Side-chain replacements in a minibinder against a DNA packaging protein

The target is a DNA packaging protein from Companilactobacillus.

Target sequence: MTDELLSSLKLSLRVDGSDDDEVLNRNLIAAESYVKGAIGETGSLMKDFYELPETQTLYETAVIAIASSYYTYRSASMTGRVNNVDLASNSIIAQLRGKYNRIYQERIENGS

Starting binder sequence: SEEDLIEKLLDIADSNDEEAIERFIEFLEKRLEEAREEEGEENEEEIEFIEMILRFAEIILDLLKRREKKKQ

Computed backbone of the complex, before any changes:
């Protein structure tokens, strides 16, 4: 998974070669931590949450987009301006939080 | 609107439908071409937004293709 995420991140950034692999991997780790912190932990009940068919694409998309912004994105926190990457990423995170809560409740109700 | 494009992106990502994301990318590319042919400062913000959504859509397509390749 990590090597595939790195490949996808490099494709998104249109980066050739491996000179920045170390910094890109650190950005991926930071982005994963941020996204999981905003959504929910992978305790025993939710160990597979980020690998489920209904969550994996959304999760990996958010991670790649956020890691990409760490690499190239200049923070543009300005009055009256919306950060487009934050808008889309926050929307993905909000949807994943909804899925996390629903699946968690379903698993509790089904006796898991 | 910007909100509509984000909603569409999320719906398609949720569906895991590779054909739907490919059609969405085509739609975005046409919208981007049209926006680039227009003049004005408002077009620059629209272009940036469409380019961002397109990048998210391309990430989704890449992820879906890699997942299909792993099943083989």
């Amino acid at each position: 998974m990590t090597d595939e995420l790195l490949s996808s991140l490099k494709l998104s950034l249109r980066v050739d070669g491996s000179d920045d692999d170390e910094v890109l991997n650190r950005n991926l780790i930071a982005a994963e931590s941020y996204v999981k912190g905003a959504i929910g932990e992978t305790g025993s009940l939710m160990k597979d949450f980020y690998e489920l068919p209904e969550t994996q694409t959304l999760y990996e998309t958010a991670v790649i987009a956020i890691a990409s912004s760490y690499y190239t994105y200049r923070s543009a926190s300005m009055t009256g301006r919306v950060n487009n990457v934050d808008l889309a990423s926050n929307s993905i995170i909000a949807q994943l939080r909804g899925k996390y809560n629903r699946i968690y409740q379903e698993r509790i109700e089904n006796g898991s | 609107s910007e909100e509509d494009l984000i909603e569409k992106l999320l719906d398609i990502a949720d569906s895991n439908d590779e054909e739907a994301i490919e059609r969405f990318i085509e739609f975005l590319e046409k919208r981007l071409e049209e926006a680039r042919e227009e003049e004005g400062e408002e077009n620059e913000e629209e272009i940036e937004f469409i380019e961002m959504i397109l990048r998210f859509a391309e990430i989704i397509l890449d992820l879906l293709k890699r997942r299909e390749k792993k099943k083989q």

All structures and binding outcomes here are predictions, with no measured affinities behind them.

1. In the presence of D14M/F49M/I60S, predicted binding appears enhanced over the starting design. On binder helix 1, Met14 trades the aspartate's salt bridge with target Lys99 for packing against target Leu58 and Gln95. On helix 3, Ser60 hydrogen-bonds to target Thr61, where isoleucine packed, while Met49 makes no lasting contact. The gain cannot be assigned to one replacement. All three carry forward in the best design so far, the parent and benchmark for what follows.

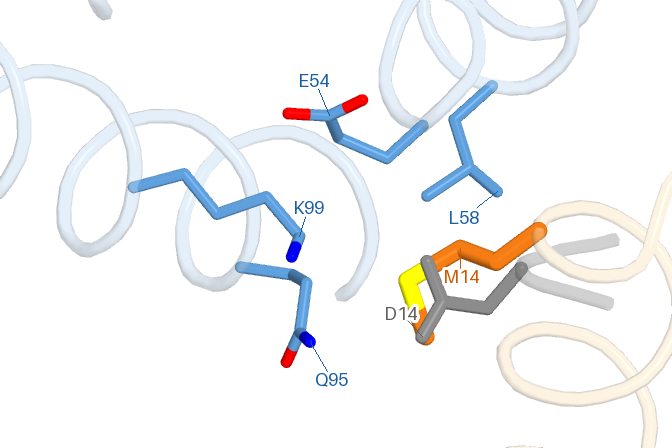
D14M with target Glu54, Leu58, Gln95 and Lys99, showing the old side chain in gray, the new in orange and target residues in blue. These views use one predicted model apiece and draw its polar contacts as dashes; a bond that most other predictions lack is treated as absent in the text.

2. Applied to the best design so far, E2T/L10Y/D62Y is predicted to be strongly detrimental. Binder Tyr10 reaches target Leu58 and Leu96 but leaves Ser91 and Ile92, which leucine covered. Binder Tyr62 lies against target Ser8 without the aspartate's hydrogen bond, and position 2 stays off the interface. The large rings may fit poorly here, and the mutant is dropped.

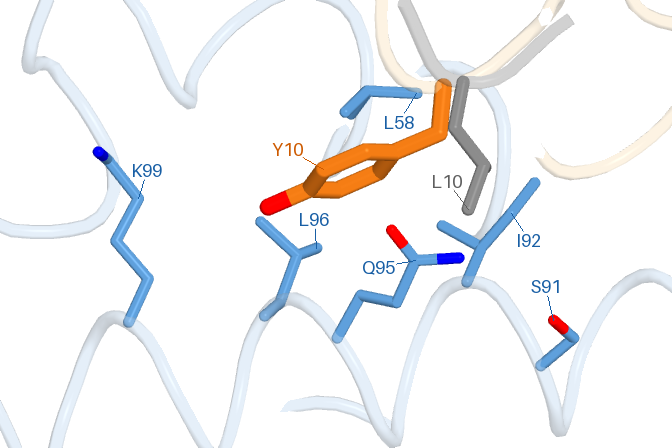
L10Y with target Leu58, Ser91, Ile92, Gln95 and Leu96.

3. With E2N/L9I/F56L, the binder is expected to grip the target less well. Binder Phe56 spread across target Thr61, Ala65, Asp86, Ala88, Ser89 and Ile92, whereas the smaller leucine keeps only Thr61. Neither Asn2 nor Ile9 of the binder holds a contact. Lost packing is a plausible cause, though F56L is not tested alone, and nothing is kept.

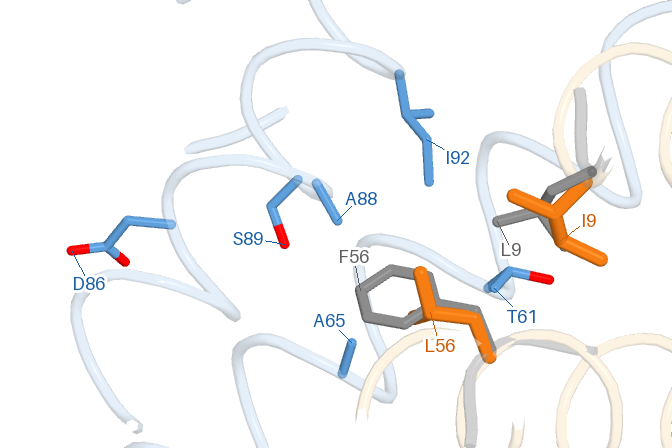
F56L and L9I with target Thr61, Ala65, Ala88 and Ile92.

4. The computed verdict on I59E/D62N/K70V is sharply reduced binding. No reliable pose emerges, so only the old contacts can guide us. Binder Ile59 sat against target Thr61, Ile64 and Ala65, a largely nonpolar patch where burying a charge would be costly. Valine at binder position 70 also cannot form lysine's salt bridge with target Glu4. The mutant is discarded.

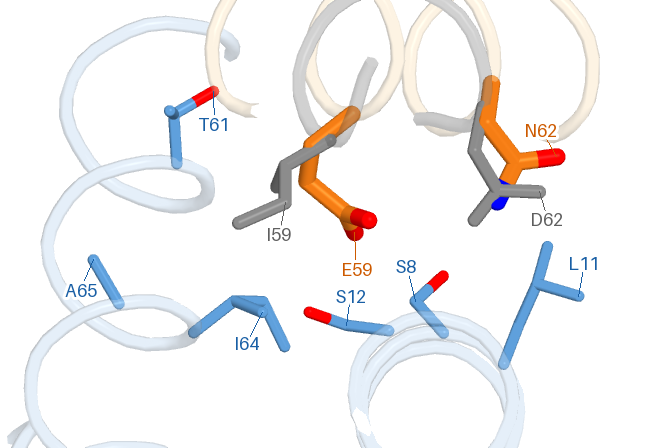
I59E and D62N with target Ser8, Leu11, Thr61, Ile64 and Ala65.

5. In the presence of F56Y/L63D/R66E, predicted binding appears greatly diminished, and the model cannot place the binder with confidence. Binder Leu63 packed against target Glu60 and Thr61, so aspartate there could put two negative charges together. The replacements also remove binder Arg66, which hydrogen-bonded to target Ser8, and add a hydroxyl to the tightly surrounded ring at 56. None is retained.

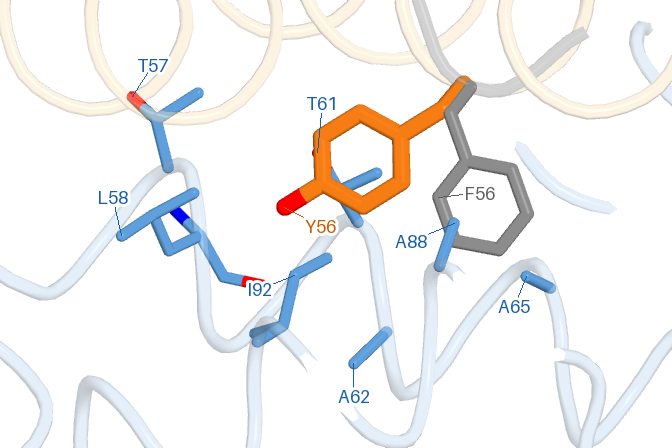
F56Y, laid onto the earlier design's pose, with target Thr61, Ala65, Ala88 and Ile92.

6. N16L/L63F/R67F is predicted to be highly detrimental, again leaving the pose uncertain. Binder Asn16, in a loop, hydrogen-bonded to target Thr57 and the Pro53 backbone, while binder Arg67 bonded to Thr57 and formed a salt bridge with target Glu60. Hydrocarbon side chains can do neither job, which may explain the loss. The best design so far stands.

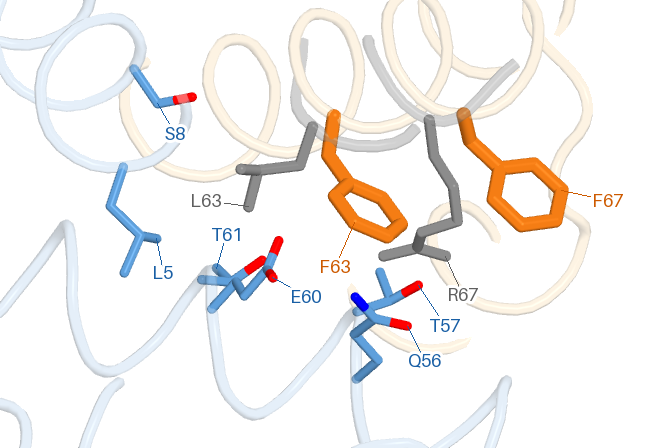
L63F and R67F with target Gln56, Thr57, Glu60 and Thr61.

7. With E7Q/L10I/F56L, the modelled binder grips the target better. Binder Gln7 hydrogen-bonds to target Gln95, where glutamate had no stable partner. Binder Ile10 adds target Leu58 while keeping Ser91, Ile92 and Gln95. Binder Leu56 covers less than phenylalanine did, but now touches target Ala88 as well as Thr61. F56L also appeared in mutant 3, so its effect may depend on its companions, or be outweighed by them. All three replacements join the best design so far.

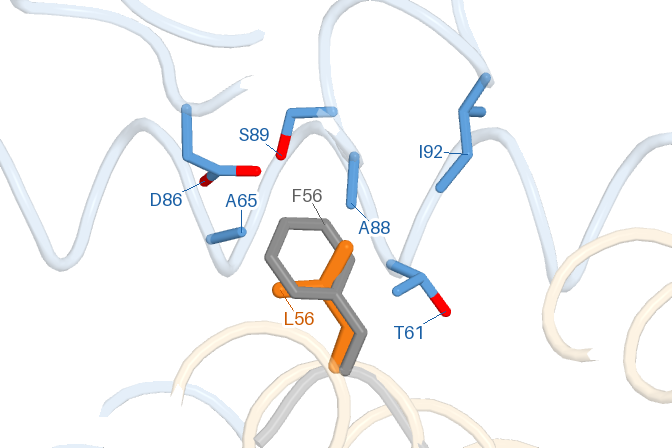
F56L with target Thr61, Ala65, Ala88 and Ile92.

8. The verdict on D62E/L64A/R66V is much weaker predicted binding. Binder Glu62 still touches target Leu11, but the longer acid loses the hydrogen bond to target Ser8. Binder Val66 rests on target Glu4 and gives up arginine's bond to that same serine. Binder Leu64 only grazed the target, so losing both bonds to Ser8 is the likelier explanation. The mutant is set aside.

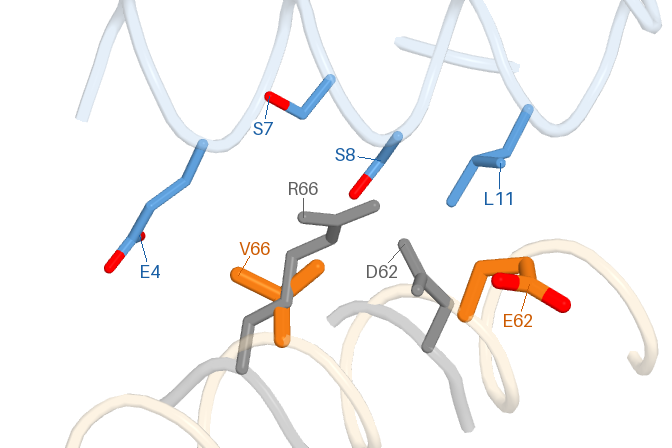
R66V and D62E with target Glu4, Ser7, Ser8 and Leu11.

9. In the presence of M52V/D62L/R66K, modelled binding appears diminished. The short binder Val52 meets target Asn84 and Val85 instead of methionine's Asp86, Leu87 and Ala88. Binder Leu62 packs against target Ser8 but cannot hydrogen-bond to it. Binder Lys66 bonds to both target Ser7 and Ser8, apparently without compensating, and the mutant is not kept.

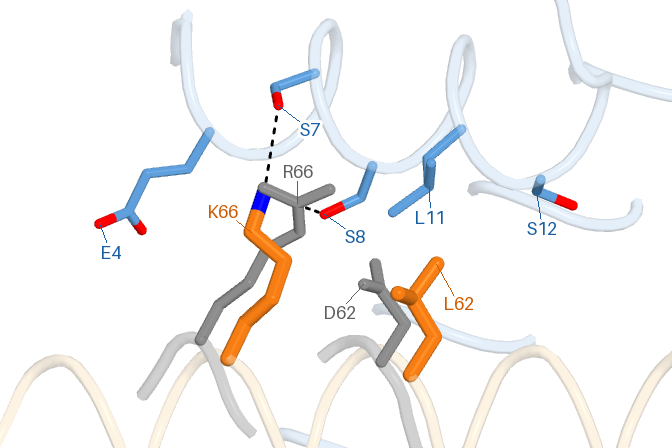
R66K and D62L with target Ser7, Ser8 and Leu11.

10. Applied to this binder, L9Q/I59Q/R66H is predicted to be severely detrimental, with no dependable pose. Binder Leu9 had no lasting target contact, but Ile59 nestled among target Ser12, Thr61, Ile64 and Ala65. Together with mutant 4, this suggests that the patch disfavors polar side chains even when uncharged, although binder Arg66 is lost here too. Nothing carries forward.

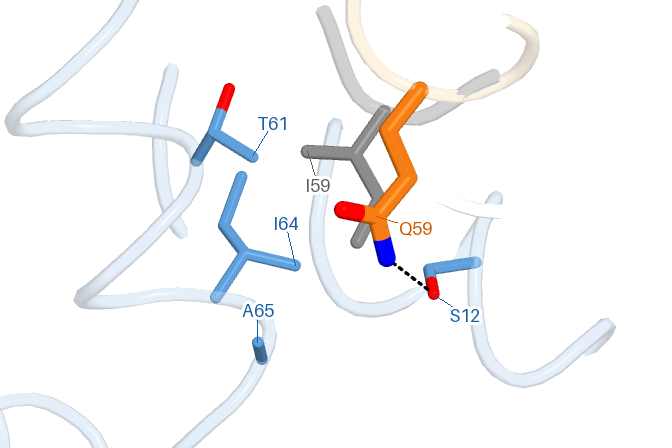
I59Q with target Ser12, Thr61, Ile64 and Ala65.

11. With E45Q/R55M/R66K, the predicted grip is weaker. Binder Met55 loses arginine's salt bridge with target Asp86, and binder Met52 shifts from Asp86 and Leu87 toward Asn84 and Val85. Binder Lys66 again bonds to both target serines, while position 45 makes no contact. The salt bridge may help hold this end of helix 3, and the mutant is dropped.

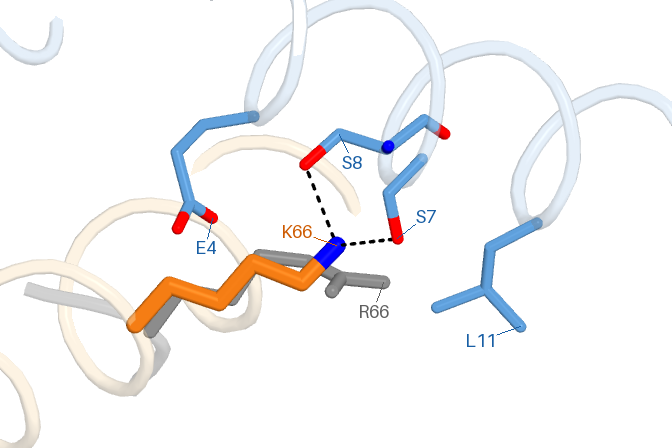
R66K with target Glu4, Ser7, Ser8 and Leu11.

12. The computed verdict on I6V/N16I/K70E is reduced binding. Binder Val6, one carbon shorter, keeps target Ala88 but misses Leu87. Binder Ile16 touches target Pro53 without either of asparagine's hydrogen bonds. Binder Glu70 puts a negative charge beside target Glu4, where lysine made a salt bridge. Each could contribute, and none is adopted.

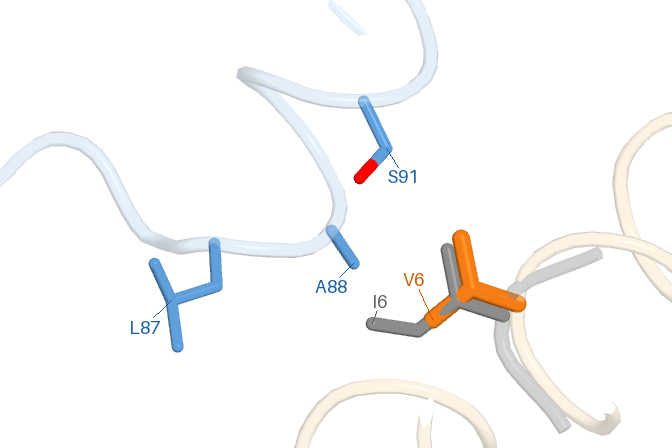
I6V with target Leu87, Ala88 and Ser91.

13. In the presence of L9M/N16E/E48Q, predicted binding appears markedly diminished. Binder Glu16 only brushes target Pro53 and Thr57; unlike asparagine, a carboxylate cannot donate a hydrogen bond to a backbone carbonyl. Binder positions 9 and 48 make little or no contact, yet helix 1 contacts rearrange, with Ile10 leaving target Leu58. Losing the loop's anchor may be responsible. The mutant is discarded.

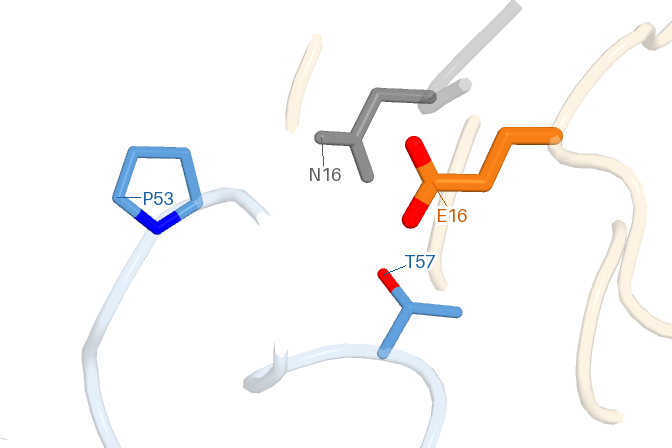
N16E with target Pro53 and Thr57.

14. N16T/M52Q/K70Y is predicted to be very detrimental. Binder Thr16, though polar, makes neither of asparagine's bonds, suggesting that reach and geometry matter. Binder Gln52 gains a hydrogen bond to the backbone of target Ala88 but loses Leu87, and binder Tyr70 packs against target Glu4 without a salt bridge. The best design so far is unchanged.

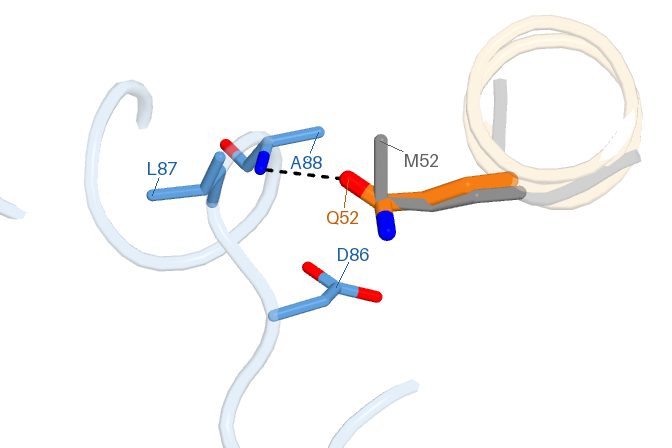
M52Q with target Asp86, Leu87 and Ala88.

15. With L9F/R55L/K70E, the binder is expected to hold the target more weakly. Binder Phe9 gains contact with target Leu58, but Leu55 forfeits the salt bridge to target Asp86, and Glu70 again faces the like charge of target Glu4. The added packing seems too little to offset two lost charge pairs, so nothing is kept.

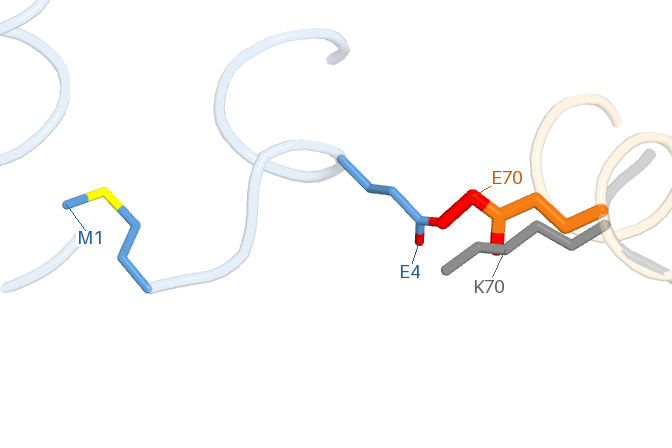
K70E with target Met1 and Glu4.

16. The verdict on L9I/M52T/L56I is lower predicted binding. Binder Thr52, like valine earlier, contacts target Asn84 and Val85 instead of Asp86 through Ala88. Binder Ile56 only skims target Thr61 and Ala88, and Ile9 makes no contact. Side chains that branch close to the backbone may lack the reach needed at 52 and 56. The mutant is set aside.

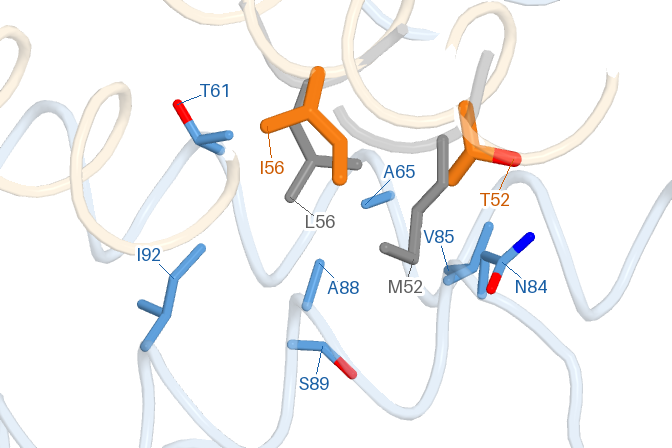
L56I and M52T with target Thr61, Asn84, Val85 and Ala88.

17. In the presence of A13M/R55E/R66E, computed binding appears diminished. Binder Met13 extends alanine's contact with target Leu58 to Thr57, Thr61 and Ile92, although binder Ser60 loses its bond to Thr61. The two glutamates give up the arginines' links to target Asp86 and Ser8, which could mask any benefit from methionine. None is carried forward.

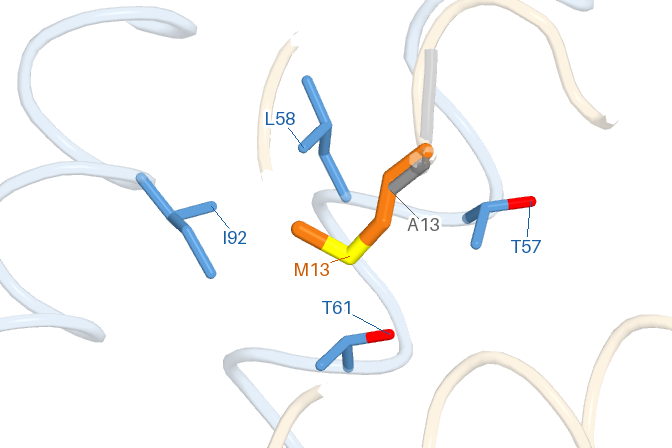
A13M with target Thr57, Leu58, Thr61 and Ile92.

18. Applied to this binder, I6L/R66K/R67K is predicted to be detrimental. Binder Lys67 preserves arginine's contacts, and Lys66 bonds to target Ser7 and Ser8, so the contacts show no clear fault in either lysine. Binder Leu6 loses target Leu87, as does Met52, which may account for the decline. This mutant is also dropped.

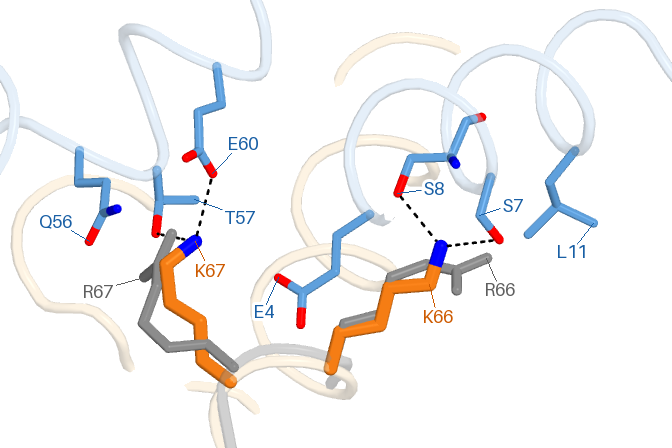
R66K and R67K with target Ser7, Ser8, Gln56, Thr57 and Glu60.

The best design overall is mutant 7, which carries E7Q/L10I/D14M/F49M/F56L/I60S. It has a confidently modelled interface and is predicted to bind better than the starting design.

Final binder sequence: SEEDLIQKLIDIAMSNDEEAIERFIEFLEKRLEEAREEEGEENEEEIEMIEMILRLAEISLDLLKRREKKKQ

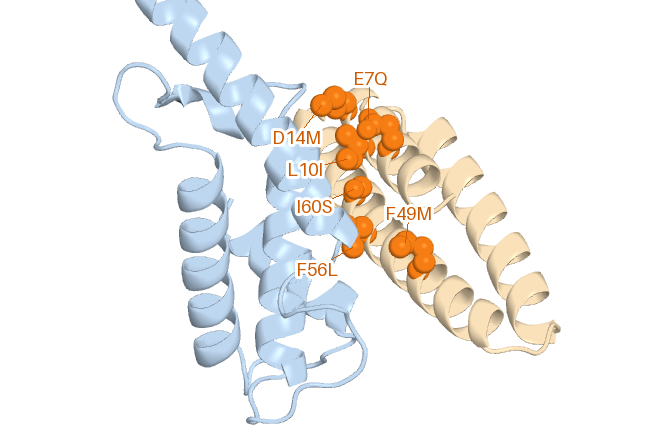
The final complex, with the target in pale blue, the binder in pale orange and side chains that differ from the start as orange spheres.

Because replacements always came in groups, the preferences at single positions are inferences. The predictions favor a nonpolar center built from binder helices 1 and 3: Ile6 and the long, flexible Met52 against target Leu87 and Ala88; Ile10, Ala13 and Met14 around target Leu58; and Leu56, Ile59 and Leu63 around target Thr61. Binder Gln7 and Ser60 supply hydrogen bonds to target Gln95 and Thr61.

Around that center, they favor precisely sized polar groups: binder Asn16 for target Pro53 and Thr57, and binder Asp62 and Arg66 for target Ser8. Positive charges at binder positions 55, 67 and 70 suit target Asp86, Glu60 and Glu4, respectively. The models argue against polar residues at binder positions 59 and 63, short branched ones at 52, acids facing the target's acids, and giving up the hydrogen bonds at 16 and 62 for extra packing.